Designing a minibinder against a Flavobacteriaceae PEGA domain protein

The target was a PEGA domain-containing protein from Flavobacteriaceae.

Target sequence: MKKILLLLCLFPFLMANQCNDDDDNGQVNCTQEARAGLNVTVHDAVTHAVLTESVTVVATEGTYIETLELIPGSDIFSGAWERQGSYVLTVSKEGYQTYTSETIVVTADVCHVIPQNVMVQLVPQ

Starting minibinder, 70 residues: DLYYEFLYYYEFIKRHRRYLPPILRRSADRIARMIRSYLENGPDEDFDPAIMMKLAEQAEEEIREAIAAA

Folding the sequences together gives this model.
Amino acid sequence: MKKILLLLCLFPFLMANQCNDDDDNGQVNCTQEARAGLNVTVHDAVTHAVLTESVTVVATEGTYIETLELIPGSDIFSGAWERQGSYVLTVSKEGYQTYTSETIVVTADVCHVIPQNVMVQLVPQ
Amino acid sequence: DLYYEFLYYYEFIKRHRRYLPPILRRSADRIARMIRSYLENGPDEDFDPAIMMKLAEQAEEEIREAIAAA
Repeated sequence: MKKILLLLCLFPFLMANQCNDDDDNGQVNCTQEARAGLNVTVHDAVTHAVLTESVTVVATEGTYIETLELIPGSDIFSGAWERQGSYVLTVSKEGYQTYTSETIVVTADVCHVIPQNVMVQLVPQ
Repeated sequence: DLYYEFLYYYEFIKRHRRYLPPILRRSADRIARMIRSYLENGPDEDFDPAIMMKLAEQAEEEIREAIAAA
């Protein structure tokens, strides 16, 4: 590409061109931290024991399907990273009745999703 | 090179965001702003390249699905 003397942003859409698309970021300083929109802990409904081994947590929104991953060193299954949406959780483990949640809405402020913390109780079969 | 991978995703999102429905567009724009912060300022103390790459890849996938459906 020829080097053009048009460094005056005659192409305002070059580098800084889209700094003011229609997203209205408001000049807020946001961190580079990724936040999980869904954060799920799973317990046995009778004993209240934390369940992590062989637990599957799936979030769905229409055709979107995500298996939440257990955060290393924690009891929390996390997902919907920076993804707004209206999710249904399906939580399963062998020996337990499968749990299906109500709709969980993940919203965001100007910078990040607002984490939804969900406690799930699995009922033994 | 991590910088040029993120530059690709940033440019892709900015160029094609119009195909997304509004709620997904807001999510993609948020991801693009995070990537832009990295490209302009380098990593801050909260930067996690693996997670940011996952965000970038998810945004691209959703945009490509939206384009295919158009």

The site lay mostly in the target's loops, spanning Cys30 to Ala34, Ala80 to Gln84, Ala108 and Val110 to Val113, with Tyr64 on a strand. The binder faced it with its second and third helices and the loop joining them. All structures were computed, and every statement about binding was inferred from them, with nothing measured.

Each round mutated the current lead, initially the starting design, and was compared with it. Mutations always refer to the binder.

Round 1. Arg30Tyr and Ser37Asp changed helix 2. Arg30 had hydrogen-bonded to target Gln84 and lain against Cys111 and His112, while Ser37 had hydrogen-bonded to target Gln32. The variant's predicted affinity for the target decreased sharply, and it was dropped. No reliable binding geometry emerged. Tyrosine lacks arginine's charge and flexibility, and aspartate cannot donate a hydrogen bond as serine can, so either could have been responsible.

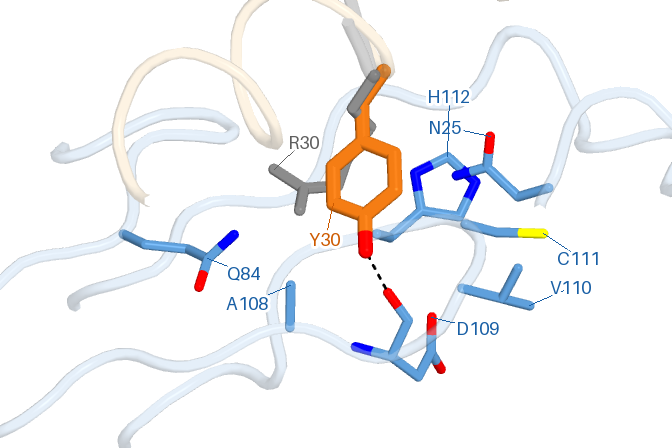
Arg30Tyr near target Gln84, Cys111 and His112, with the old side chain gray, the new one orange and target residues blue. Dashes in these pictures mark polar contacts in a single prediction; only those that persist from model to model count as bonds in the text.

Round 2. Ser37Asn enlarged the serine bonded to target Gln32, and Leu55His replaced a helix 3 leucine that rested against target Trp81 and Glu82. The substitutions greatly reduced predicted affinity and were discarded. The binder could not be placed with confidence. Crowding at position 37 or a polar ring at position 55 might explain this.

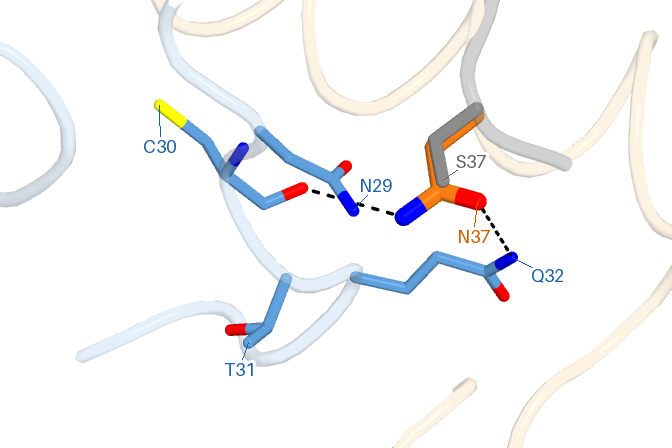
Ser37Asn beside target Thr31 and Gln32.

Round 3. Arg36Lys changed a helix 2 residue with no consistent target contact. Asp44Ile replaced a loop residue that hydrogen-bonded to target Gln32 through both backbone and side chain. Predicted affinity for the variant went down, and the lead stood. Lys36 also stayed clear of the target. Ile44 kept the backbone bond, but its hydrocarbon side chain could not supply the other, the likelier cause of the decline. Binder Met52 lost target Gln32, although binder Arg30 gained contact with Glu82.

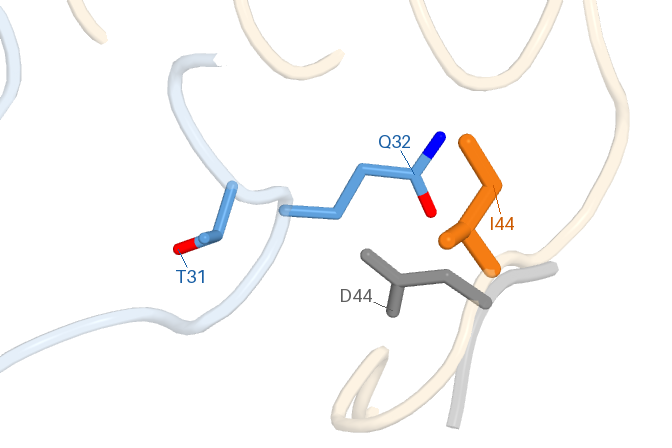
Asp44Ile beside target Thr31 and Gln32.

Round 4. Glu5Tyr and His16Tyr altered helix 1, where neither original residue made lasting contact with the target. The variant's predicted affinity was roughly maintained, and the lead was unchanged. Neither tyrosine engaged the target, which probably explains why the added rings mattered so little.

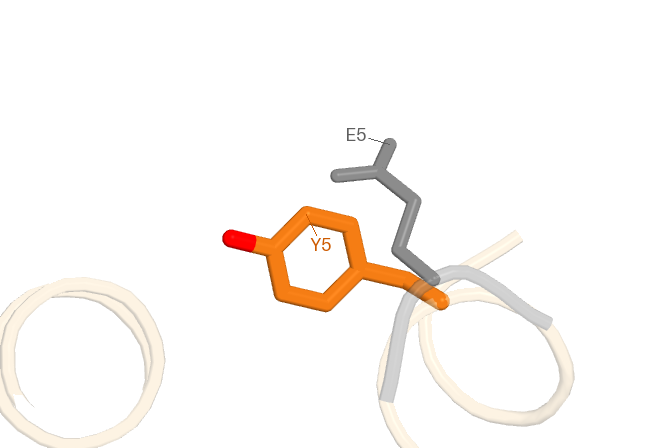
Glu5Tyr, with no target residue close enough to be drawn.

Round 5. Arg36Ile changed the noncontacting arginine, and Asp46Phe replaced a loop aspartate lying against target Glu33, a like charge. The substitutions enhanced predicted affinity, and the variant became the current lead. Phe46 lay across target Thr31 and Glu33, binder Arg30 gained contact with Glu82, and Ile36 remained off the interface. Trading charge repulsion for a broad, neutral packing surface was the plausible benefit, though the mutations were not tested separately.

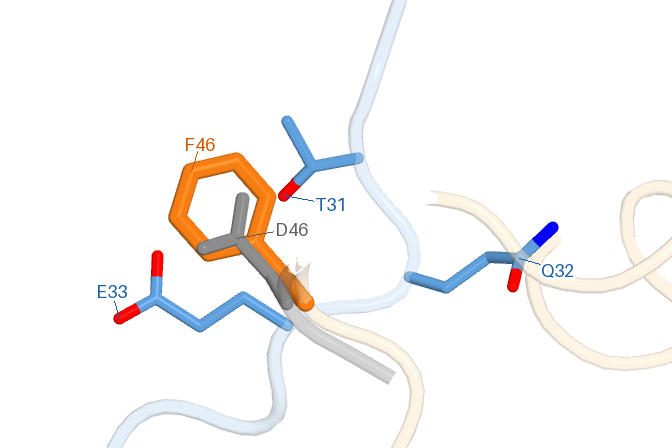
Asp46Phe beside target Thr31, Gln32 and Glu33.

Round 6. Phe47Met replaced a loop residue whose ring rested against target Gln32. Predicted affinity for the variant went down steeply, so Phe47 stayed. The model gave no dependable complex from which to read contacts. Methionine's long, flexible side chain may have supported this part of the loop poorly.

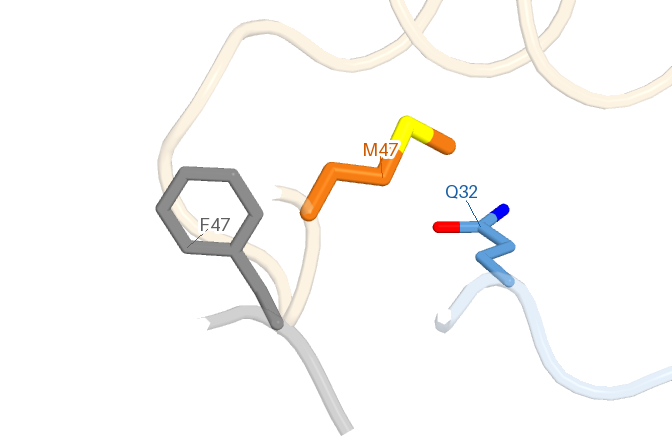
Phe47Met beside target Gln32.

Round 7. Lys14Tyr changed a helix 1 residue away from the interface, and Ser27Ala removed a helix 2 hydroxyl that bonded to the backbone of target Gln84. The variant's predicted affinity decreased greatly, and it was set aside. Tyr14 found no partner on the target, Ala27 only grazed Glu82, and binder Arg30 lost its contact with that glutamate. The missing hydrogen bond was the likelier cause.

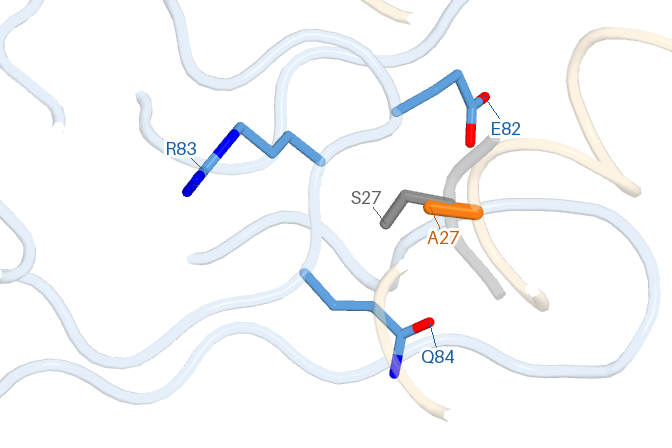
Ser27Ala beside target Glu82, Arg83 and Gln84.

Round 8. Ser27Asn alone replaced the serine bonded to the backbone of target Gln84. The substitution enhanced predicted affinity and was carried into the current lead. Asn27 preserved the bond and added packing against target Arg83 and Gln84. Its amide apparently suited the position by filling more space while still pairing with the backbone.

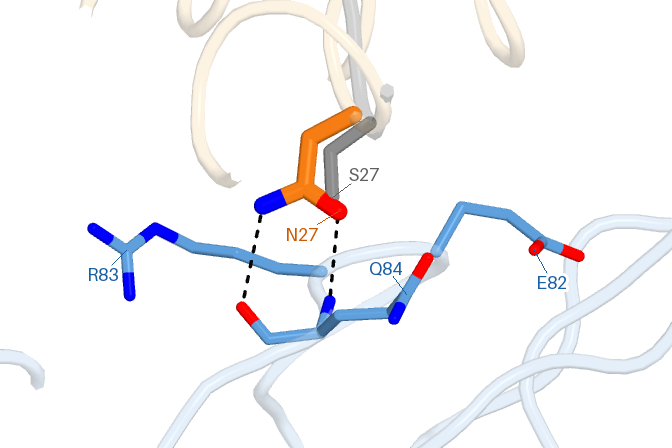
Ser27Asn beside target Glu82, Arg83 and Gln84.

Round 9. Arg26Ala shortened a helix 2 residue that only brushed target Gln84. Predicted affinity for the variant stayed about the same, and it was not adopted. Ala26 made similarly marginal contact, suggesting that the long side chain had contributed little. Binder Arg30 lost its hydrogen bond to Gln84 without evident cost.

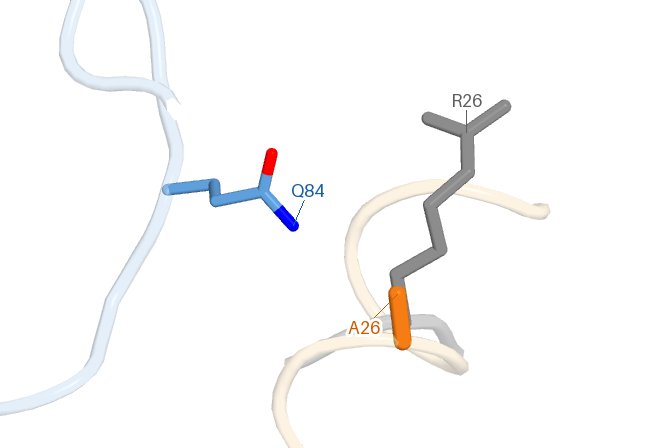
Arg26Ala near target Gln84.

Round 10. Asn27Met replaced the amide that bonded to target Gln84 and lay against Arg83. The variant's predicted affinity decreased sharply, so Asn27 remained. Met27 touched Arg83 but lost Gln84 entirely. Binder Arg30 and Met34 also lost target Glu82, and binder Glu62 lost its salt bridge to Arg83. As with alanine, a side chain unable to make the hydrogen bond seemed to unsettle neighboring contacts.

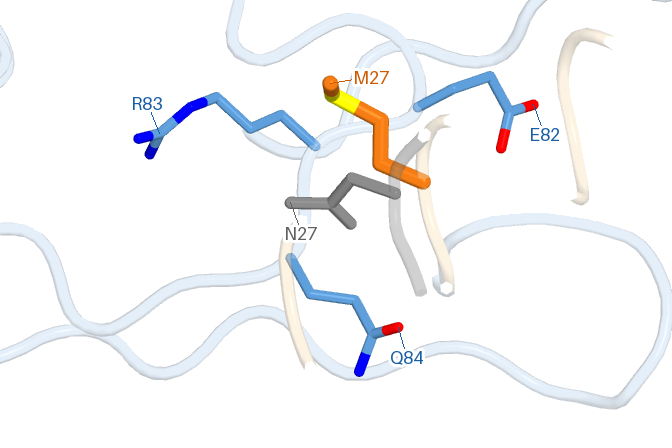
Asn27Met beside target Glu82, Arg83 and Gln84.

Round 11. Asp44Glu lengthened the loop residue bonded to target Gln32, and Glu62Val removed the helix 3 carboxylate paired with target Arg83. The substitutions greatly reduced predicted affinity and were rejected. The binder's placement was too uncertain to interpret. Glutamate may have overreached the Gln32 backbone, and valine could form no salt bridge, but their effects could not be separated.

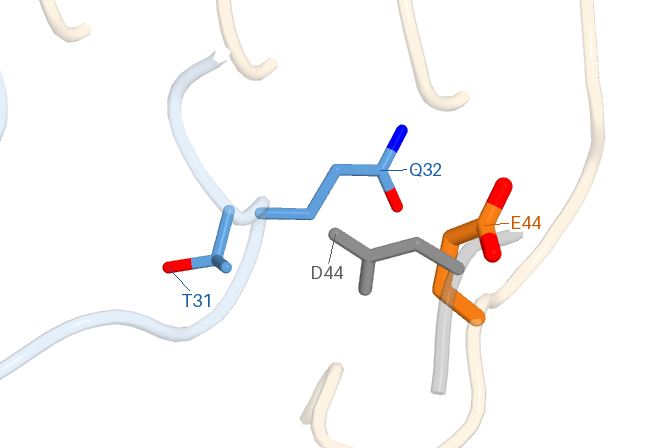
Asp44Glu beside target Thr31 and Gln32.

Round 12. Pro43Gln replaced a loop proline that skimmed target Gln32, and Phe46Arg replaced the ring lying over target Thr31 and Glu33. Predicted affinity for the variant went far down, and the lead held. Gln43 remained peripheral. Arg46 formed a salt bridge with Glu33 but lost Thr31, while binder Ile51 and Met52 lost target Ala34 and Gln32, respectively. An exposed ion pair may have been poor compensation for lost packing, or removing proline may have loosened the loop.

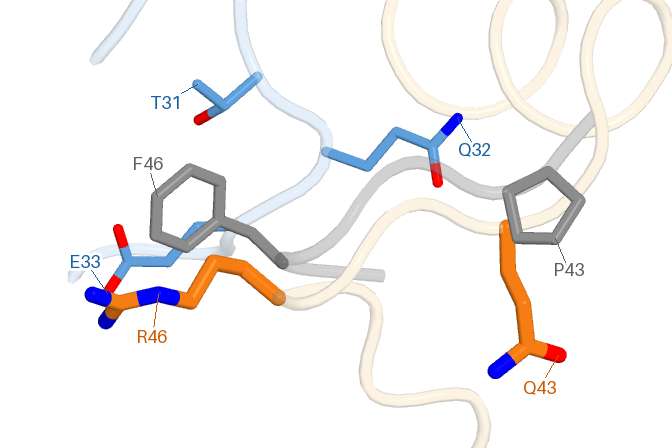
Phe46Arg and Pro43Gln beside target Thr31, Gln32 and Glu33.

Round 13. Gly42Asp changed a loop glycine whose backbone bonded to target Gln32, and Glu62Ser removed the charged partner of target Arg83. The variant's predicted affinity decreased steeply, and it was abandoned. No trustworthy complex was obtained. Glycine permits backbone angles that other residues resist, and serine is short and uncharged, so both the loop shape and the salt bridge may have suffered.

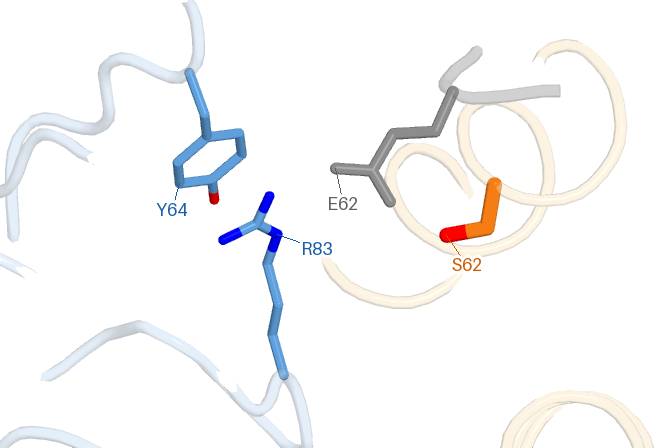
Glu62Ser near target Tyr64 and Arg83.

Round 14. Asp44Pro alone replaced the aspartate that held target Gln32 by backbone and side chain. The substitution greatly reduced predicted affinity, and Asp44 was retained. The model settled on no convincing arrangement. Proline lacks both a backbone NH and a polar side chain, and it constrains the chain, so it probably disrupted the loop's hydrogen bonding.

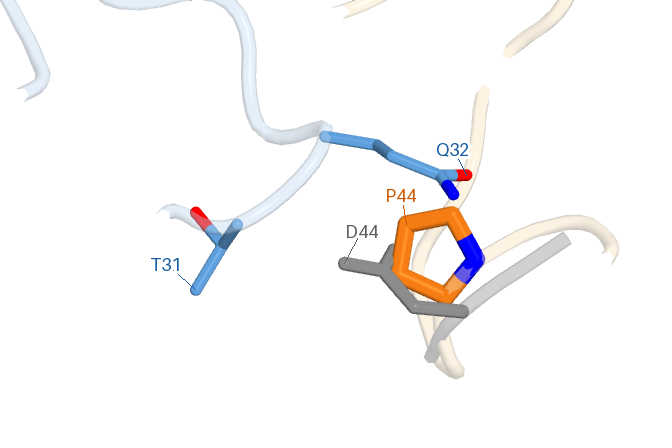
Asp44Pro, with the variant laid onto the earlier design's pose, beside target Thr31 and Gln32.

Round 15. Asn27Tyr and Asp44Arg replaced side chains bonded to the backbones of target Gln84 and Gln32, respectively. Predicted affinity for the variant went down sharply, and neither mutation was kept. Tyr27 lay against target Glu82 and Arg83, losing Gln84, and Arg44 still touched Gln32 but bonded only through its own backbone. Binder Phe46, Ile51 and Met52 also lost contacts. Both replacements could form hydrogen bonds in principle, but were probably too long for these partners.

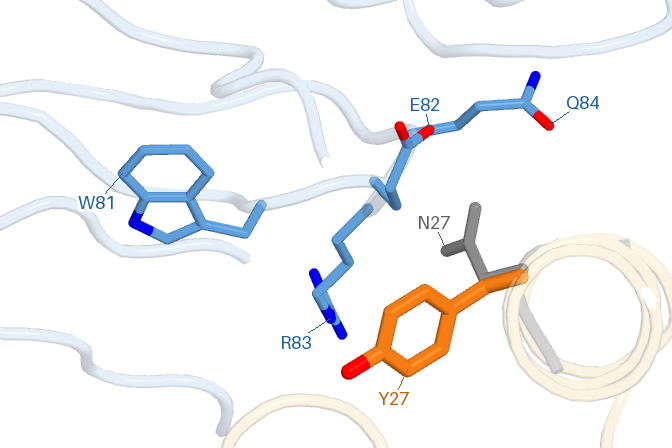
Asn27Tyr beside target Trp81, Glu82, Arg83 and Gln84.

Round 16. Phe47Thr exchanged the ring resting against target Gln32 for a small polar side chain. The variant's predicted affinity was approximately maintained, and the lead stayed. Thr47 both touched and hydrogen-bonded to Gln32, and binder Arg33 gained a bond to the backbone of target Cys111. These gains perhaps offset the loss of Asp44's backbone bond and of packing by binder Arg30 and Met52. A ring was thus dispensable here, and threonine's hydroxyl may explain why it fared better than methionine.

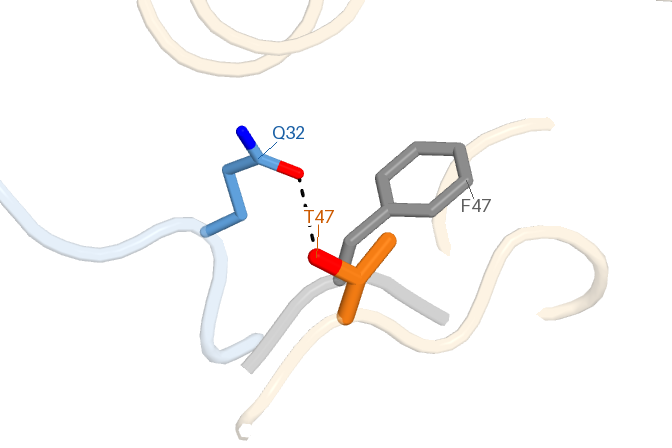
Phe47Thr beside target Gln32.

Round 17. Ile23Thr changed a helix 2 residue lying against target Gln84, and Gln58Arg changed a helix 3 residue in faint contact with target Tyr64. The substitutions enhanced predicted affinity, and both entered the current lead. Thr23 kept the Gln84 contact. Arg58 hydrogen-bonded to the backbone of target Trp81 and lay alongside Arg83. These new contacts may have outweighed the repulsion between the arginines, although a contribution from Thr23 could not be excluded.

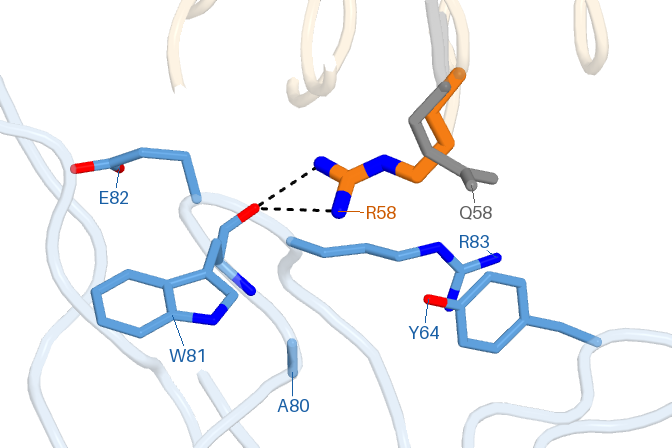
Gln58Arg among target Tyr64, Trp81, Glu82 and Arg83.

Round 18. Leu24Val shortened a helix 2 residue that grazed target Arg83, and Leu55His replaced the leucine against target Trp81 and Glu82. Predicted affinity for the variant went down greatly, and it was discarded. Val24 fell out of contact, and His55 touched target Ala34 and Trp81 but lost Glu82. Binder Thr23 lost Gln84, Ile51 lost Ala34, and Arg30 lost a salt bridge to Glu82. Histidine's rigid ring may have displaced its neighbors, consistent with round 2, but it was never tested alone.

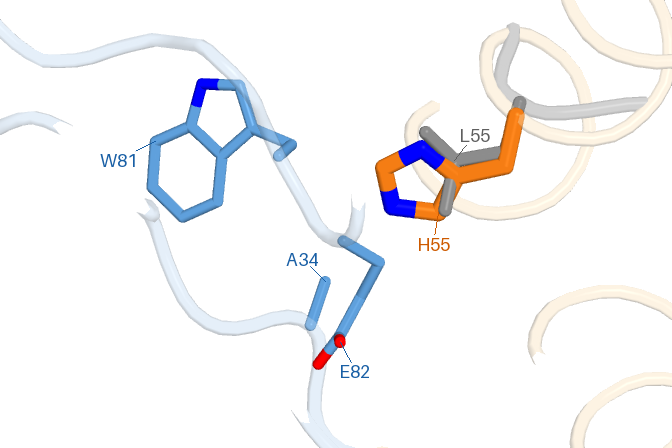
Leu55His beside target Ala34, Trp81 and Glu82.

Round 19. Ile51Thr and Leu55Asn made helix 3 more polar. Ile51 had touched target Ala34 and Trp81, and Leu55 had touched Trp81 and Glu82. The variant's predicted affinity was essentially maintained, and the lead was unchanged. Thr51 kept both partners, while Asn55 kept only Trp81. Binder Arg58 gained target Tyr64, and Met34 lost Ala34. Because the replacements resembled the originals in shape, fit seemed to matter more here than hydrophobicity.

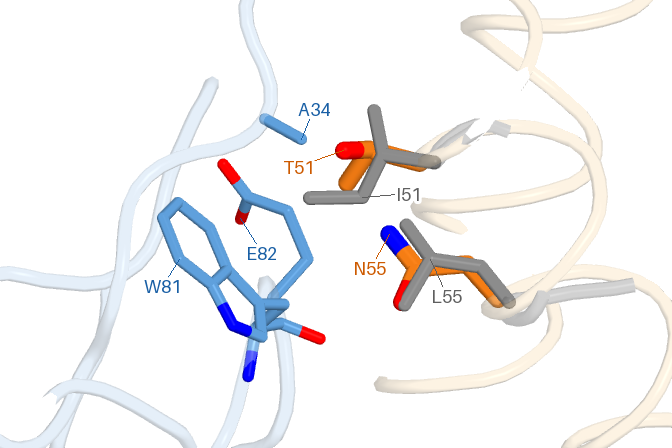
Leu55Asn and Ile51Thr beside target Ala34, Trp81 and Glu82.

The best design overall came from round 17 and carried Ile23Thr, Ser27Asn, Arg36Ile, Asp46Phe and Gln58Arg. Its interface was modelled confidently, and its predicted binding was far better than that of the starting design.

Final sequence: DLYYEFLYYYEFIKRHRRYLPPTLRRNADRIARMIISYLENGPDEFFDPAIMMKLAERAEEEIREAIAAA

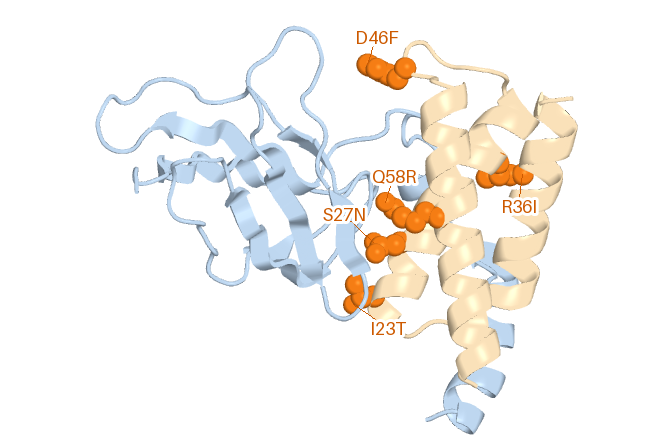
The whole final complex, with the target pale blue, the binder pale orange and side chains that differ from the start as orange spheres.

The predictions favored a binder that enclosed target Gln32. Binder Ser37, the Gly42 backbone and Asp44 supplied hydrogen bonds, while Met34, Phe47 and Met52 supplied packing. Every replacement of the short aspartate at position 44 came with weaker predicted binding. Position 47 accepted phenylalanine or threonine but not methionine, and at position 46 the best designs had a neutral ring over target Thr31 and Glu33.

Along target Trp81 to Gln84, the predictions favored a compact hydrogen-bonding side chain at binder position 27, with asparagine ahead of serine. They also supported, less directly, arginine at 30 and 58 and glutamate at 62, whose mutations always came in pairs. Positions 51 and 55 accepted medium-sized branched side chains, even polar ones, whereas position 26 and the helix 1 positions 5 and 16 mattered little.

The predictions argued against nonpolar or bulky residues at position 27, proline at 44 and, more tentatively, a charged residue at 46, histidine at 55, or changes to Ser37 and the loop's Gly42 and Pro43.